Designing a minibinder against human C11orf68

An arginine, offering both a positive charge and a long stem to pack against, stood out at this site on the human UPF0696 protein C11orf68. It sat on a helix with two leucines, near a stretch of β-strand.

Target sequence: EDGFTAEHLAAEAMAADMDPWLVFDARTTPATELDAWLAKYPPSQVTRYGDPGSPNSEPVGWIAVYGQGYSPNSGDVQGLQAAWEALQTSGRPITPGTLRQLAITHHVLSGKWLMHLAPGFKLDHAWAGIARAVVEGQLQVAKVSPRAKEGGRQVICVYTDDFTDRLGVLEADSAIRAAGIKCLLTYKPDVYTYLGIYRANRWHLCPTLYESRFQLGGSARGSRVLDRANNVELT

Starting binder, 80 residues: SETIEVTVTEETSPEEVAEEIVKALEEGAEKVRLTAYGREAIERALYAIIIVAKRLGYTITVTIEKEDGKTIYTISLEKE

Modelled complex:
Amino acid sequence: EDGFTAEHLAAEAMAADMDPWLVFDARTTPATELDAWLAKYPPSQVTRYGDPGSPNSEPVGWIAVYGQGYSPNSGDVQGLQAAWEALQTSGRPITPGTLRQLAITHHVLSGKWLMHLAPGFKLDHAWAGIARAVVEGQLQVAKVSPRAKEGGRQVICVYTDDFTDRLGVLEADSAIRAAGIKCLLTYKPDVYTYLGIYRANRWHLCPTLYESRFQLGGSARGSRVLDRANNVELT
Amino acid sequence: SETIEVTVTEETSPEEVAEEIVKALEEGAEKVRLTAYGREAIERALYAIIIVAKRLGYTITVTIEKEDGKTIYTISLEKE
Repeated sequence: EDGFTAEHLAAEAMAADMDPWLVFDARTTPATELDAWLAKYPPSQVTRYGDPGSPNSEPVGWIAVYGQGYSPNSGDVQGLQAAWEALQTSGRPITPGTLRQLAITHHVLSGKWLMHLAPGFKLDHAWAGIARAVVEGQLQVAKVSPRAKEGGRQVICVYTDDFTDRLGVLEADSAIRAAGIKCLLTYKPDVYTYLGIYRANRWHLCPTLYESRFQLGGSARGSRVLDRANNVELT
Repeated sequence: SETIEVTVTEETSPEEVAEEIVKALEEGAEKVRLTAYGREAIERALYAIIIVAKRLGYTITVTIEKEDGKTIYTISLEKE
């Protein structure tokens, strides 16, 4: 059952990745066009499969904004996946340190801050703030899921280059908070996603590396960040 | 002659398709092509591919292309 659940989540993720994305690419598109694009494609109205009345007629897997500095580099994902399969049959222990080392060896170092919001104005407003931060250079790349048929929460992913660079991850958290985001944020390294390791996994790994909680009335940073792997508060 | 074509729909059993793929490849088919249109069909095709990969392990190669709004998965055995 747990094996089928993990396989189901991996299959859903692959399907979204393969469908068309709606992309605002700051490397090729003037920043002055961003507001019109955001108004045309609010994530609460863009449907996963192109429902009648939505701004899209075709399936949309993700809505994304690429910053000026975005350089697509997933690392050696195929080598990572092969090494992971070999490790599972080797008899060696599988630990968070094991995953960290695999990610380093194969240069799969990206990760993402995640936030989950219900469809509507709050989601669209949060996405617009994140998109502006990306185009202005405070963040590098972000995406948001389209509206699902059943409704439910949508996810905004804000990427960072290197999950082992704790300062870089914390700087992204600060930029998210500066955009006015007050909800809970969780951070997941991409290595867990590429290997299909979700919260319910047979190795009892925790794919959430950090949690960030907004702190009312605090410093300019405005958040408390917990390192979930070591149970240490970083702020 | 050596390529088996399977159309995957919202009604397709991924488990049954996976068995058909494994059987075809083990019986000498060079390639199996799965064609899917729409979310549910794609999910079922991916489930089938995952089942095949678990059964055959690293001995398979899967390539993916899109044609005329359809997704095509081509599955073959590695030669080594």

Every structure and every effect on binding described here was computed, not measured.

Trial 1. The edits R39D/L46V/I50H/I64V changed helix 2 and strand 3 of the starting binder, which had no reliable placement on the target. Predicted binding remained just as poor, and the start stayed the running best. No contacts could be assigned.

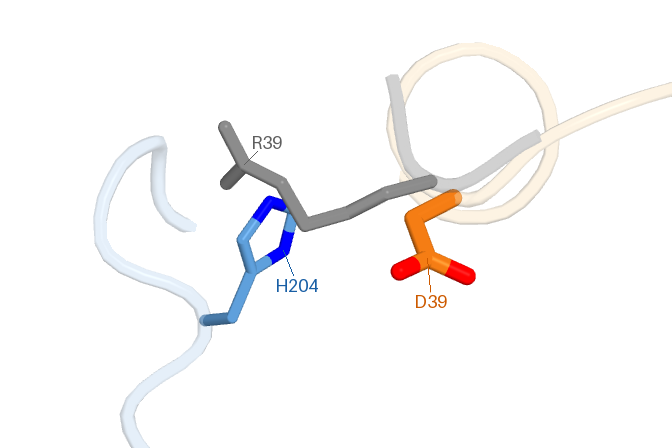
R39D near target H204, with the old binder overlaid on the new pose and, as in all close-ups, the old side chain gray, the new one orange and target residues blue. Each close-up shows one of several predicted models, with close polar atoms joined by dashes; the text goes by what most predictions agree on, which may be fewer bonds.

Trial 2. Y47E/Y58R/T59K put charges into helix 2 and the following loop, replacing residues with no dependable contacts. The edits were predicted to leave binding equally weak and were dropped. The binder's position was still uncertain.

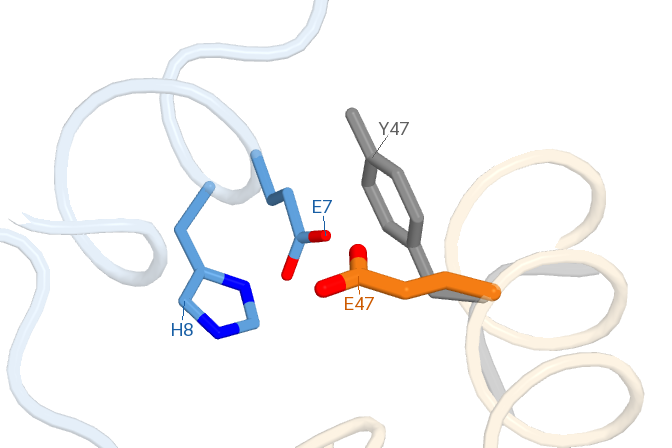
Y47E near target E7 and H8, with the old binder overlaid on the new pose.

Trial 3. I42L/Y47E/I50V/T59R altered the same helix and loop of the unplaced binder. Predicted binding was no better, yet this design became the running best. It too lacked a trustworthy pose.

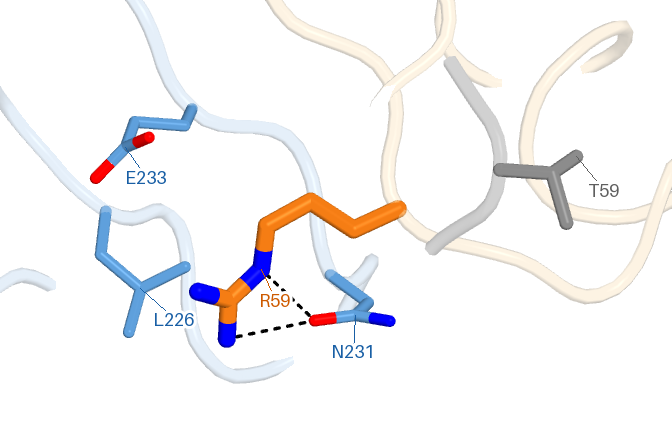
T59R beside target L226, N231 and E233, with the old binder overlaid on the new pose.

Trial 4. L46W/V50I enlarged two helix 2 residues that had no established partners, restoring the original isoleucine at 50. The pair was predicted to boost binding greatly and was carried forward. W46 lay against target R166 and L234, and I50 against target N230. The broad indole ring plausibly suited the arginine stem and the leucine, although neither edit was tested alone.

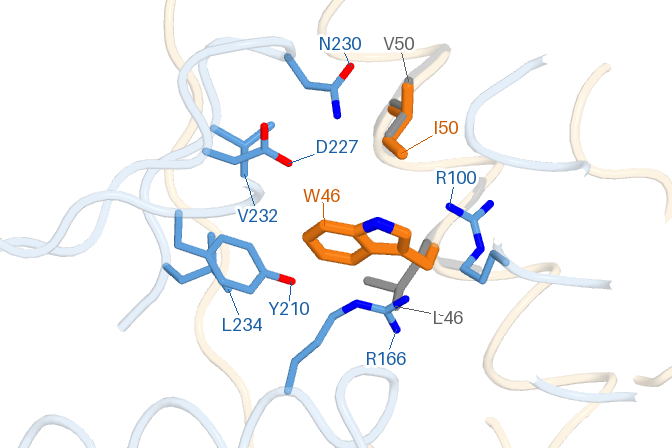
L46W/V50I among target residues including R166, N230 and L234, with the old binder overlaid on the new pose.

Trial 5. V52A trimmed a helix 2 residue that made no lasting contact with the target. Predicted binding hardly moved, and valine stayed. Alanine found no partner either, which likely explained the indifference.

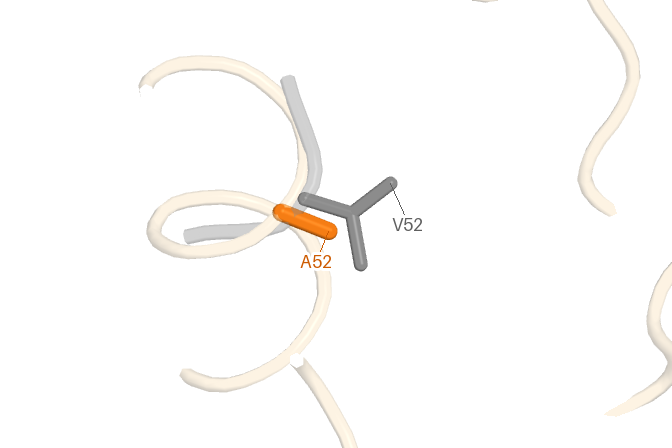
V52A, with no target residue near enough to draw.

Trial 6. In L42I/V52A/T61V, the same trim accompanied changes to L42, which grazed target T164 and R166, and to strand 3's T61, which grazed target E233 and T235. The set was predicted to diminish binding, with some doubt, and was discarded. I42 brushed only R166, while V61 kept both neighbours. Such faint differences explained little.

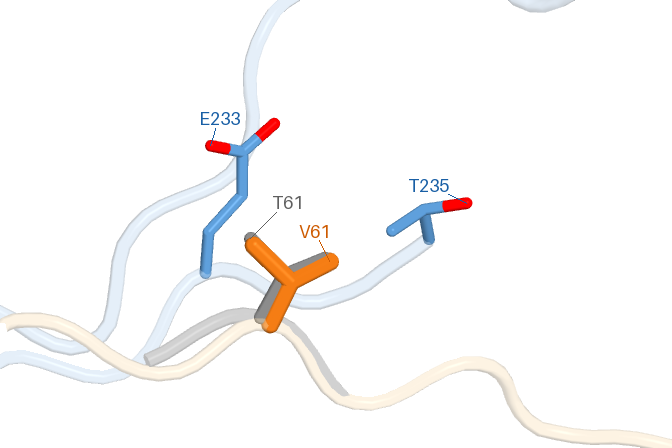
T61V beside target E233 and T235.

Trial 7. T61V alone swapped a hydroxyl for a methyl at the fringe of target E233 and T235. Computed binding was essentially unchanged, so the running best stood. Valine made the same light contacts, though binder K66 stopped resting on target L167. With V52A also neutral alone, any loss in trial 6 may have come from L42I or from the combination.

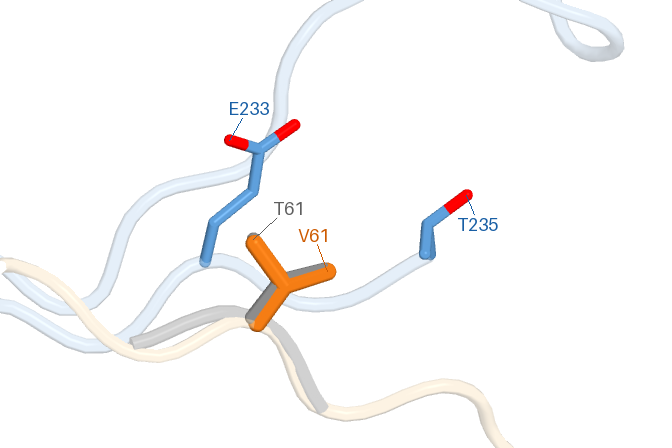
T61V with target E233 and T235.

Trial 8. L42I/E43D/V52A repeated two peripheral helix 2 edits and shortened E43, which formed salt bridges with target R100 and R166 and lay against I104 and T164. These edits were predicted to diminish binding and were rejected. D43 held only the R100 bridge. Binder I60 also lost its backbone hydrogen bond to target N231, and K66 its packing with target L167. Aspartate was probably too short to span both arginines, though the accompanying edits may have contributed.

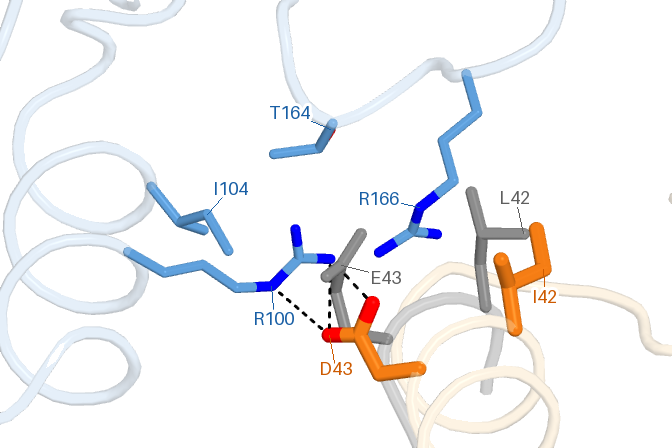
E43D/L42I among target R100, I104, T164 and R166.

Trial 9. E20R/L42I/T61I/K66R spanned both helices and strand 3. E20 had no steady partner, L42 and T61 only skimmed the target, and K66 formed a salt bridge with target D165 while leaning on L167. A slight boost to binding was predicted, making this the running best. R66 kept both interactions, I42 and I61 stayed marginal, and R20 engaged nothing. The contacts did not reveal which edit helped, but I42 was evidently tolerable here.

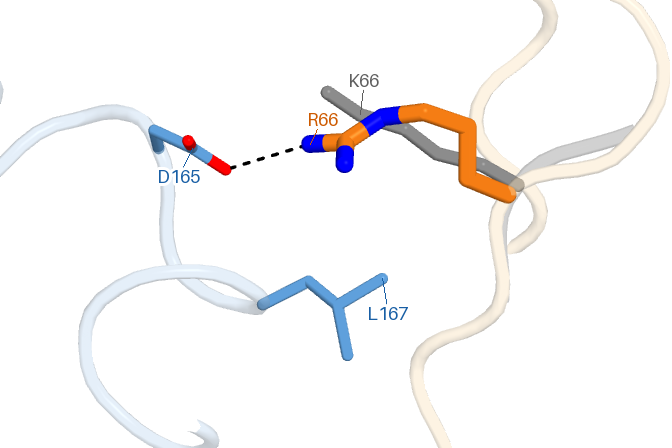
K66R beside target D165 and L167.

Trial 10. Y58H/I61V changed a loop tyrosine that brushed target N231 and the isoleucine skimming target E233 and T235. Predicted binding held level, and neither edit was kept. Both new residues remained peripheral. Binder E47 lost its salt bridge to target R100, while T63 traded packing for a hydrogen bond with target T235.

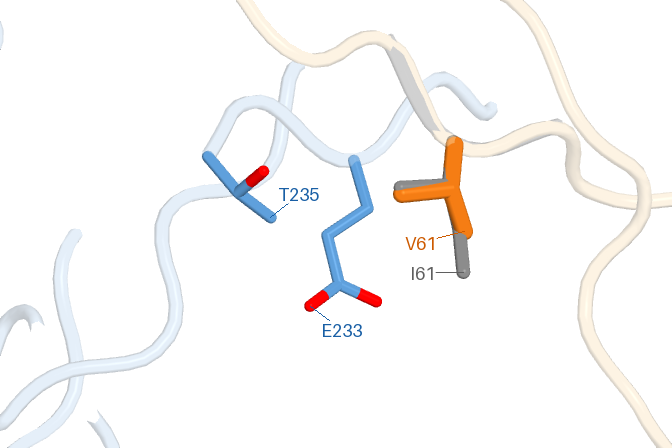
I61V beside target E233 and T235.

Trial 11. V52A/I61V/E65R combined two familiar trims with a charge reversal at strand 3's E65, which lightly touched target L167. The edits were predicted neither to boost nor to diminish binding appreciably, and were left behind. V61 now packed against target E233, and R65 grazed L167 and T235. Position 65 seemed too loosely engaged for its charge to matter.

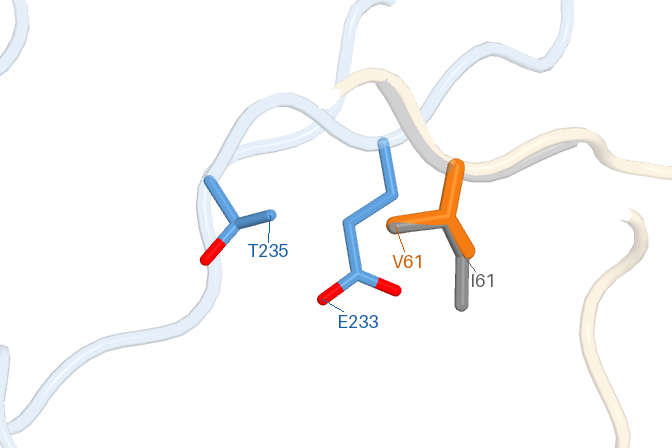
I61V with target E233 and T235.

Trial 12. Y58H/T71M replaced the tyrosine near target N231 and a strand 4 threonine without a stable contact. The running best stood, as modelled binding was about the same. H58 still brushed N231, M71 just reached target D165, and binder I64 gained packing against target L234. These additions apparently counted for little.

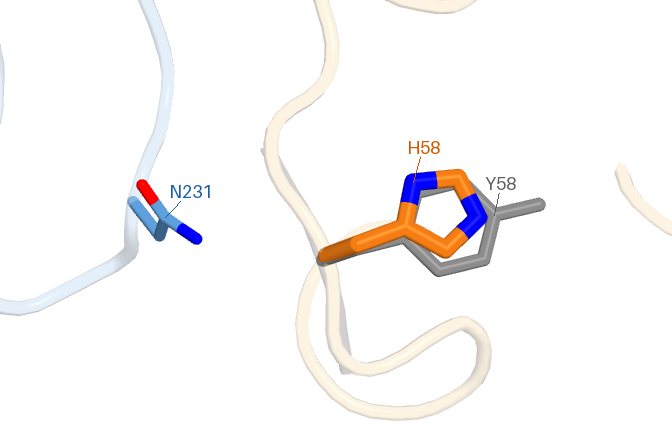
Y58H beside target N231.

Trial 13. R20E/V52A/I61T altered two helical residues without steady partners and the isoleucine bordering target E233 and T235. No real change in binding was predicted, and the edits were not adopted. Their contacts stayed as before, while I64 again met target L234. Reverting positions 20 and 61 so cheaply suggested that neither had mattered much in trial 9.

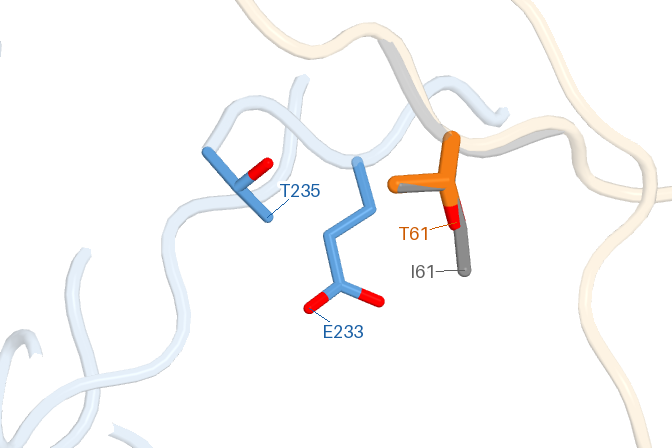
I61T beside target E233 and T235.

Trial 14. V52A/I61R/E78T changed the unengaged V52, the marginal I61 and loop residue E78, which formed a salt bridge with target R224 but lay near the like-charged E233. The combination was predicted to diminish binding slightly and was set aside. R61 paired with target E233 and packed against T235, T78 merely grazed E233, and T63 switched from packing to hydrogen bonding with T235. Losing the R224 bridge may have outweighed the new one, though no variant separated them.

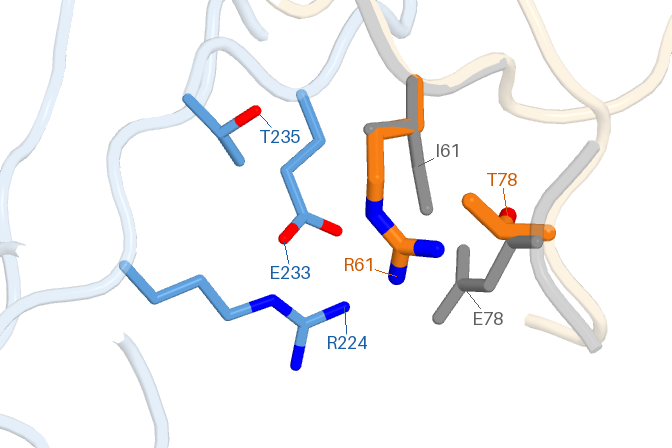
I61R/E78T near target R224, E233 and T235.

The overall best was the design from trial 9, which differed from the start by E20R/L46W/Y47E/T59R/T61I/K66R. It had a confidently modelled interface and far better predicted binding than the start.

Final binder: SETIEVTVTEETSPEEVAERIVKALEEGAEKVRLTAYGREAIERAWEAIIIVAKRLGYRIIVTIEREDGKTIYTISLEKE

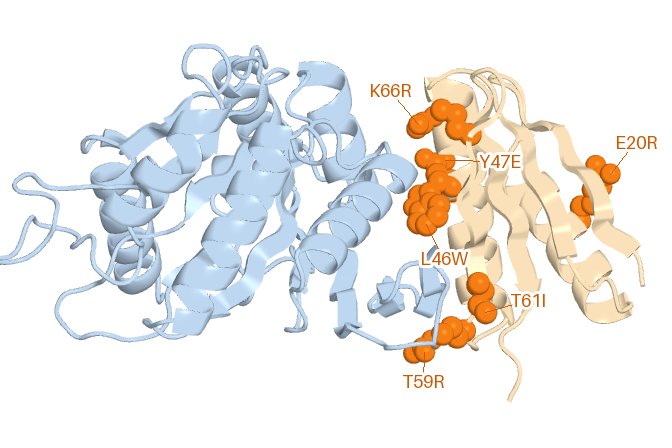
The final complex, with the target pale blue, the binder pale orange and side chains that differ from the start as orange spheres.

The predictions favored a binder that gripped this target with a helix and a strand. On helix 2, they favored a large aromatic at 46, against target R166 and L234, together with isoleucine at 50, and a glutamate at 43 long enough to reach target R100 and R166. Binder R39 and E47 added salt bridges to target D162 and R100, respectively.

On strand 3, binder I60, V62 and I64 made backbone hydrogen bonds along target N231, E233 and T235, while their branched hydrophobic side chains covered V232, R166, L167 and L170. Around this core, the favored design paired a positive residue at 66 with target D165 and an acidic one at 78 with target R224, with hydrogen bonds from R59 to target N231 and from Y73 to target R166.

Binder positions 20, 52, 58, 61, 65 and 71 appeared tolerant. The edits to avoid, each judged only in combination with others, were shortening E43 and removing the charge of E78.